The target was a DUF427 domain-containing protein.

Target sequence: MRSHMQNTVKTVKIPGPDHPITVTKSPSHIVVVVAGKVIADTRNALVLREASYPEVLYIPREDADMAQLERTSHATYCPYKGECSYYSIPAGGDRSLNAVWTYENPYDAVSAIKGHLAFYPDRVDAIRIQPG

Starting minibinder sequence: QRERILKILREELGEYYDPPLTLLREYVEEGRPEAIKKAILNAIKVYGEDDPEARKKFKEILEEVERILRQ

All structures and binding outcomes described here were predicted by computation, and none was measured.

The first mutant, Y47V in helix 3 of the binder, was predicted to weaken binding. The tyrosine had only grazed target Y77, C78 and P79, and the shorter valine made no lasting contact with the target. Even that light touch may have been useful, or the ring may have supported the binder's own fold. The starting design remained the parent sequence.

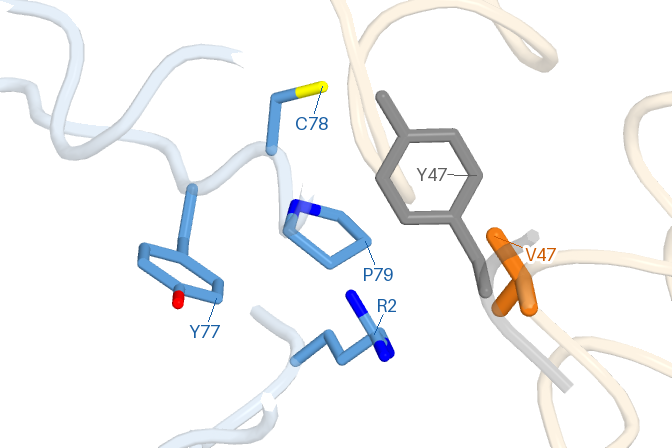
Y47V beside target Y77, C78 and P79, with the old side chain in gray, the new one in orange and target residues in blue. In every panel, a dashed line is a polar contact in that particular model; the discussion ignores those that don't recur across predictions.

L23Y, in helix 2, had a negative predicted effect. The leucine had rested against target P54, whereas the tyrosine lay against target Y120 and P121. The larger ring seemed unable to sit where the leucine had, and its new partners apparently did not make up for the move. L23 was kept.

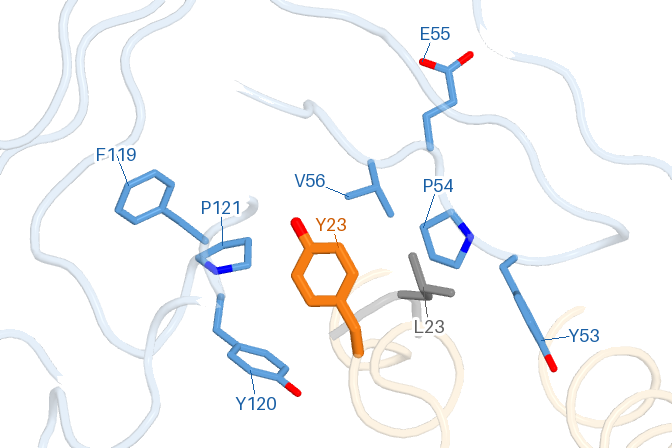
L23Y with target P54, Y120, P121 and their neighbors.

In helix 1, G14Q was predicted to be neutral. Glycine had made only glancing contact with target H74, while glutamine reached target Y120 and R123. Any gain from that packing may have been offset by the cost of ordering a long, flexible side chain. The parent sequence stayed as it was.

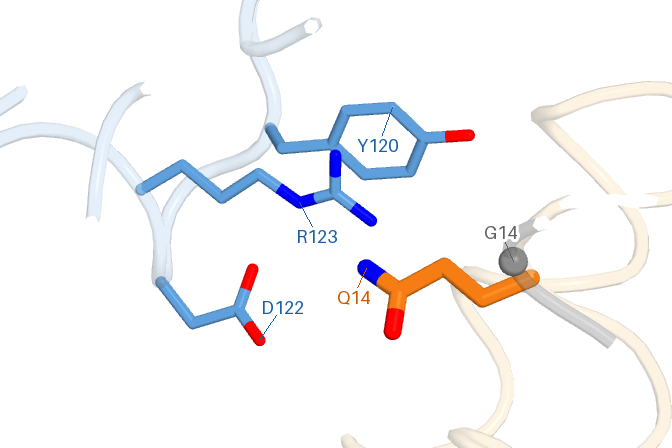
G14Q near target Y120, D122 and R123.

The helix 2 mutation T22Y was predicted to strengthen binding greatly. Threonine had touched only target Y120. Tyrosine kept that contact and extended to target D122 and R123, packing against and hydrogen bonding with both, and binder R25 gained a salt bridge to target D122. A broad ring tipped with a hydroxyl appeared well suited to this loop, where aromatic and charged side chains lie close together. The T22Y mutant became the parent sequence.

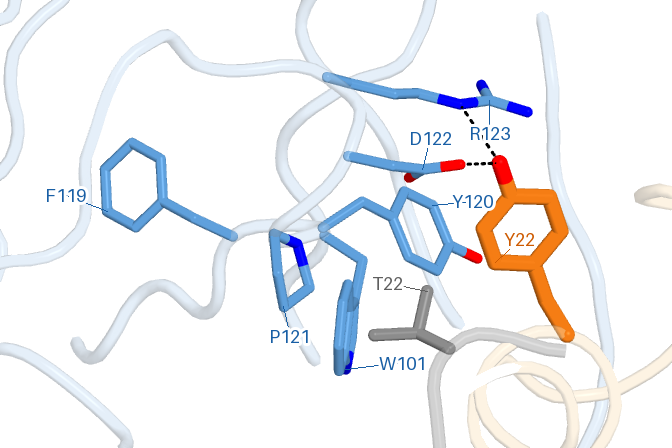
T22Y with target W101 and the stretch from F119 to R123.

Y27H, farther along helix 2, was predicted to be deleterious. The tyrosine had hydrogen bonded to the backbone of target S52 and Y53 and packed against target Y53 and P54. Histidine held on to S52 and P54 but lost hold of Y53, suggesting that the smaller ring could do only part of the tyrosine's job. The mutation was dropped.

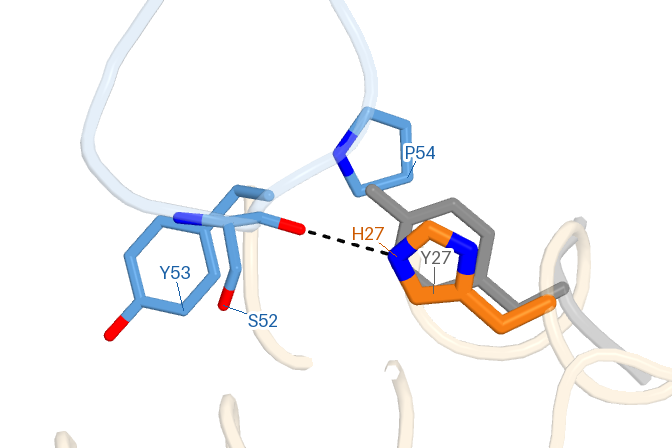
Y27H beside target S52, Y53 and P54.

For Y22F, the predicted effect was strongly negative. Phenylalanine still lay against target Y120, but the hydrogen bonds and packing with target D122 and R123 disappeared, and a new contact between binder L23 and target P121 did not compensate. Because the two side chains differ only by a hydroxyl, this mutant pointed to that group as a major source of the tyrosine's benefit. Y22 was retained.

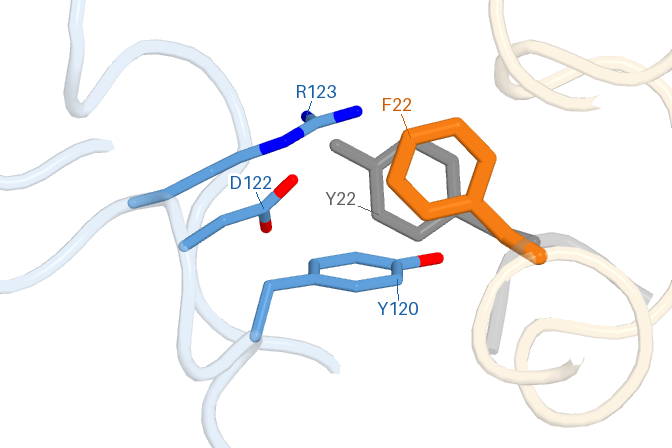
Y22F with target Y120, D122 and R123.

P19I, at the start of helix 2, was predicted to weaken binding severely. The proline had nestled among target C84, Y86, W101 and Y120, a largely aromatic surface. With isoleucine, the binder could not be placed reliably on the target, so there were no new contacts to interpret. Proline's compact ring packs well against aromatic faces and suits the first turn of a helix, and either property may have mattered.

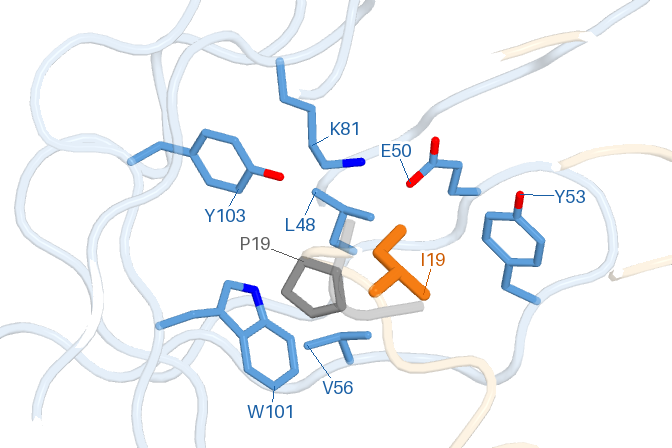
P19I with target residues including Y53, V56, W101 and Y103.

A negative effect was predicted for K45F in helix 3. The backbone hydrogen bond from this position to target K13 survived, and the phenylalanine added packing against target D18. Elsewhere, binder E15 gained a hydrogen bond to target H74, while binder P19 lost contact with target Y86. A nonpolar ring was probably a poorer neighbor for the target's aspartate than a positively charged lysine. K45 stayed.

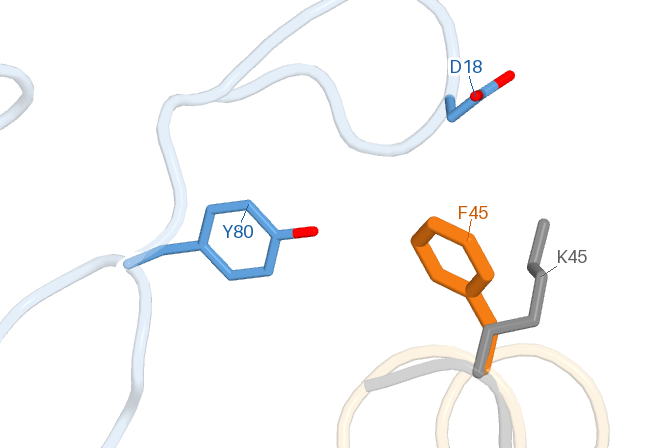
K45F near target D18 and Y80.

Y27R was predicted to be highly deleterious. Like the tyrosine, arginine hydrogen bonded to the backbone of target S52 and Y53 and touched target P54, but it did not pack against Y53. Binder Y22 also lost its packing with target R123, and binder L23 traded target Y120 for P121. Hydrogen bonds alone therefore seemed insufficient at position 27, where a flat, rigid ring may have helped to seat the helix.

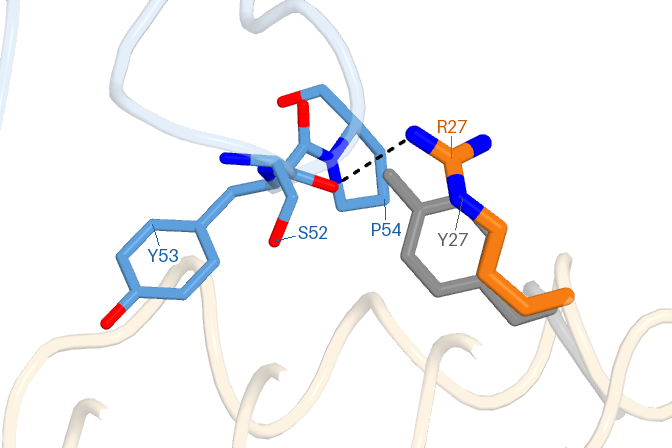
Y27R alongside target S52, Y53 and P54.

With Y27N, binding was predicted to weaken sharply. No dependable arrangement of the complex emerged, leaving the fate of the tyrosine's contacts with target S52, Y53 and P54 unknown. Asparagine can form hydrogen bonds, but it presumably lacked the reach and ring surface to cover this loop. The parent sequence still carried T22Y alone.

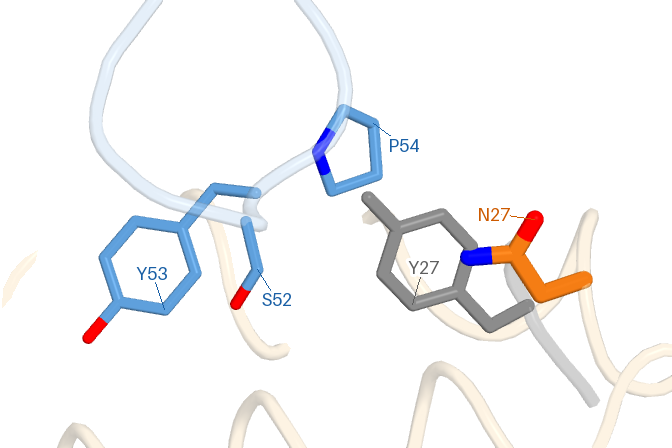
Y27N with target residues S52 to P54.

The helix 3 mutant D50L had a negative predicted effect. Aspartate had hydrogen bonded to target T11, which leucine merely brushed. Binder K45 lost its backbone hydrogen bond to target K13, binder E49 lost its salt bridge to the same lysine, and binder Y22 no longer packed against target R123. Removing the polar group may have loosened the neighboring contacts with the target's N-terminal segment. D50 was kept.

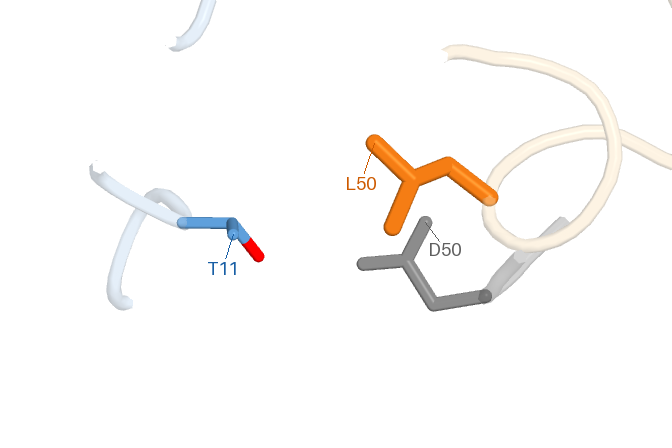
D50L near target T11, with the old binder superimposed on the new pose.

P20M, early in helix 2, was predicted to be strongly deleterious. Methionine preserved the proline's contact with target Y53 and also reached target V56, while binder L23 picked up target P121. However, binder D18 lost its packing with target C78 and its hydrogen bond to target Y103, and binder Y22 lost its packing with target R123. The longer side chain, or the loss of proline's rigidity, probably disturbed how the start of the helix sat.

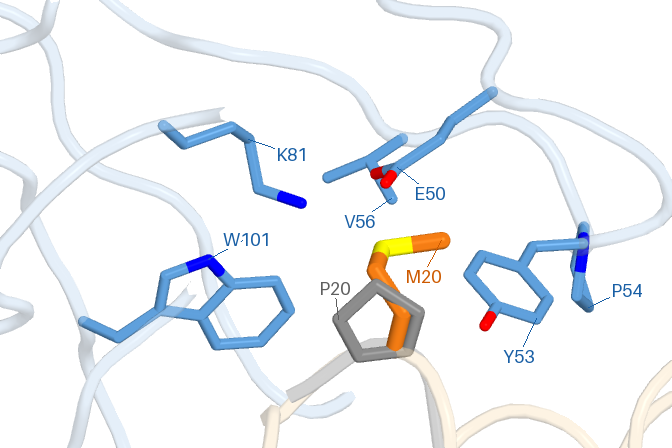
P20M among target E50, Y53, P54, V56, K81 and W101.

The predicted effect of P19L was large and negative. The parent's proline had fitted against target C84, Y86, W101 and Y120, but the leucine mutant gave no trustworthy binding geometry. Together with the isoleucine result, this suggested that hydrophobicity could not stand in for proline's shape and backbone constraint.

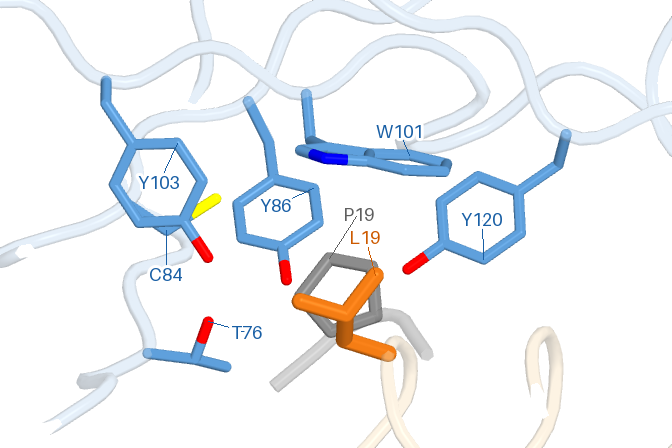
P19L with target C84, Y86, W101, Y120 and nearby residues.

L21V, also in helix 2, was predicted to weaken binding substantially. Leucine had leaned on target Y53, whereas valine had no persistent partner. Binder E15 lost its salt bridge to target R123, and binder D18 lost its packing with target C78, although it also escaped the like charge of target E50. Valine is shorter and less favorable in a helix, and either feature could have unsettled this region. The mutation was not adopted.

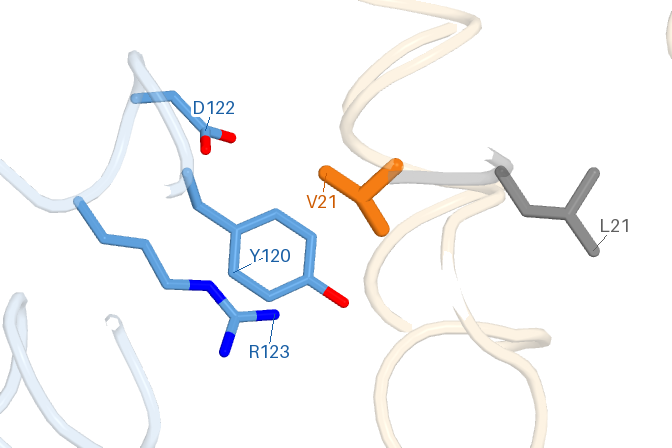
L21V with target Y120, D122 and R123, the old binder overlaid on the new pose.

For L23F, a strongly deleterious effect was predicted. The leucine had sat among target P54, W101 and Y120. Phenylalanine kept P54 and W101 and added target V56 and P121, but left Y120. Binder R10 gained a salt bridge to target D122, while binder E15 lost its bridge to target R123, and binder P19 and Y22 lost packing with target Y86 and R123, respectively. The ring seemed to find room at its neighbors' expense.

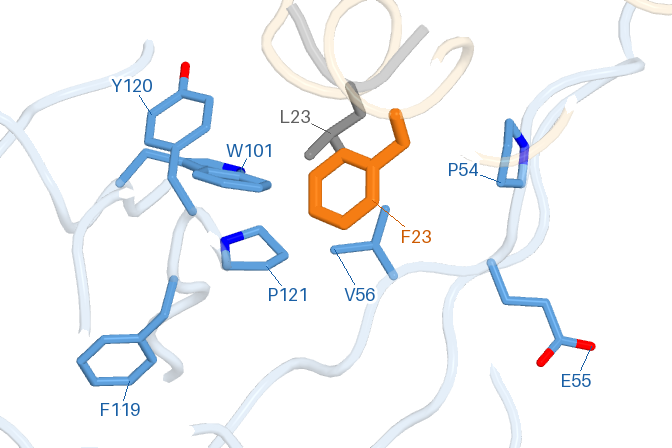
L23F surrounded by target P54, V56, W101, Y120 and P121.

I36L, in helix 3, was predicted to be beneficial. Neither side chain made sustained contact with the target, so the effect was presumably indirect, perhaps a change in how the binder's helices packed together. Binder N42 gained packing against target Y53, and binder K45 formed a hydrogen bond to the backbone of target D18. The links from binder K45 and E49 to target K13 were lost, as was the packing of binder Y22 against target R123. The parent sequence now carried T22Y and I36L.

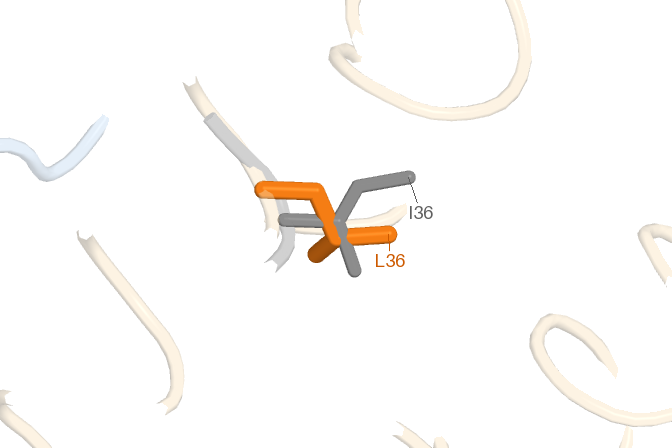
I36L, with no target residue near enough to be drawn.

On this new parent sequence, P19I was predicted to weaken binding greatly. Isoleucine touched target C84 and W101 but lacked the proline's contacts with target Y86 and Y120. Binder E49 and D50 regained their links to target K13 and T11. Against that, binder E15 lost its salt bridge to target R123, binder D18 left target C78, and binder L21 left target Y53. The branched side chain appeared to fit the aromatic surface poorly, and P19 was retained.

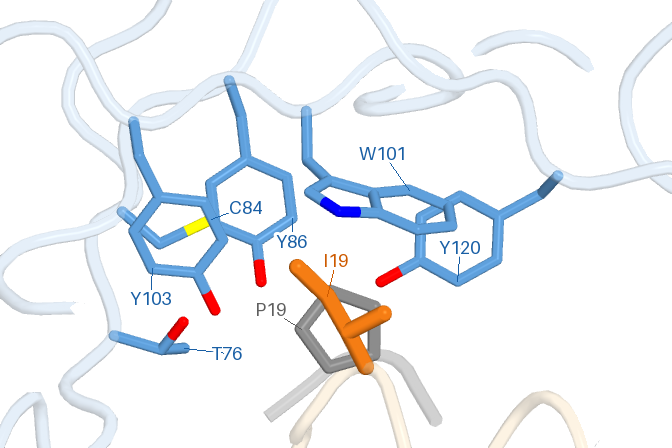
P19I beside target C84, Y86, W101 and Y120.

Retried with T22Y and I36L present, L23Y had a strongly negative predicted effect. Tyrosine kept the leucine's contacts with target P54 and W101, exchanged target Y120 for V56 and P121, and hydrogen bonded to the backbone of target F119. Binder P20 shifted from target Y53 to V56, and binder Y27 lost its hydrogen bond to the backbone of target Y53, although binder L24 gained contact with that residue. As with phenylalanine, an aromatic ring was probably too bulky here.

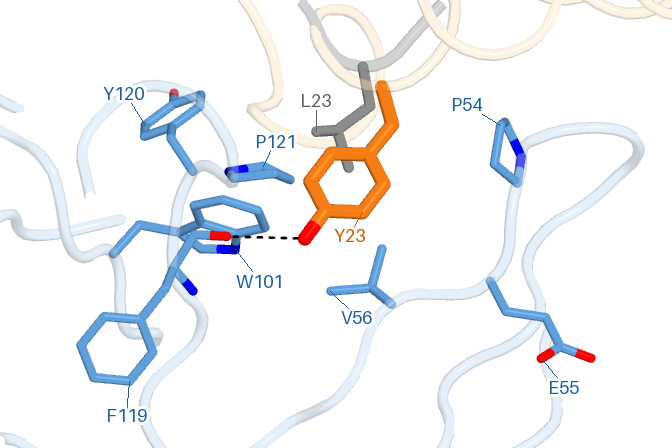
L23Y with target P54, V56, W101 and F119 to P121.

Y27H, made on the same parent sequence, was predicted to leave binding about unchanged. Histidine again kept the hydrogen bond to the backbone of target S52 and the contact with target P54, while losing the bond to target Y53. Binder Y22 regained packing and hydrogen bonding with target R123, and binder E26 replaced binder L24 against target P54. Binder N42 lost its packing with target Y53, and binder K45 its bond to target D18. These changes may have roughly balanced, and the contrast with the earlier Y27H mutant suggested that the cost depended on the surrounding sequence. The mutation was not carried forward.

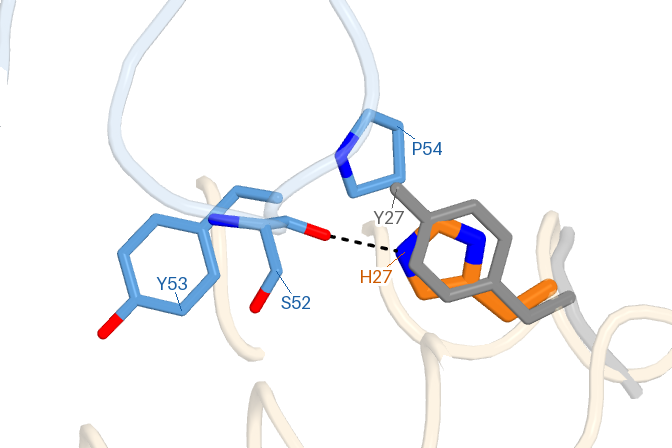
Y27H next to target S52, Y53 and P54.

The best design combined T22Y and I36L. Its interface was modelled with confidence, and it was predicted to bind far more strongly than the starting design.

Final sequence: QRERILKILREELGEYYDPPLYLLREYVEEGRPEALKKAILNAIKVYGEDDPEARKKFKEILEEVERILRQ

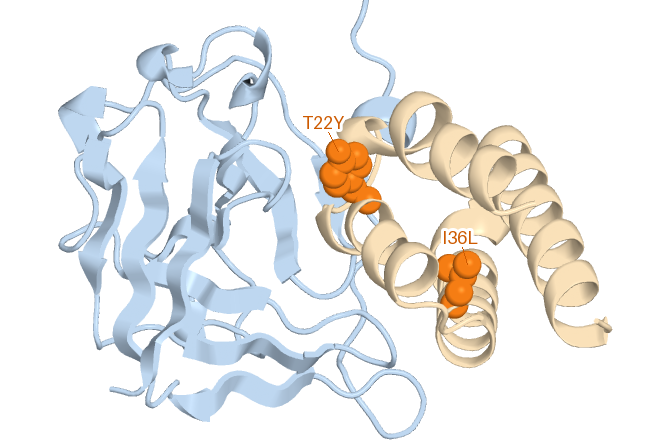
The whole final complex, with the target in pale blue, the binder in pale orange and the side chains that differ from the start as orange spheres.

Overall, the predictions favored an interface carried mainly by binder helix 2. Position 19 called for proline against target C84, Y86, W101 and Y120. Position 22 called for tyrosine, with its ring on target Y120 and its hydroxyl available to the target loop at D122. Proline at 20 and leucine at 21 were preferred against target Y53, as was leucine at 23 among target P54, W101 and Y120. Position 27 favored a ring able to hydrogen bond to the target backbone at S52 and Y53, with tyrosine the most reliable and histidine tolerated only alongside I36L. In helix 3, the predictions favored leucine at 36, away from the target, along with charged side chains at 45 and 50 and tyrosine at 47.

The predictions argued against replacing binder P19 or P20, removing the hydroxyl at 22, placing an aromatic ring at 23 or giving one up at 27. They also disfavored valine at 21 or 47 and nonpolar side chains at 45 or 50. New contacts at a mutated position were a poor guide on their own, since bulkier side chains that reached more of the target often cost their neighbors contacts and were predicted to weaken binding.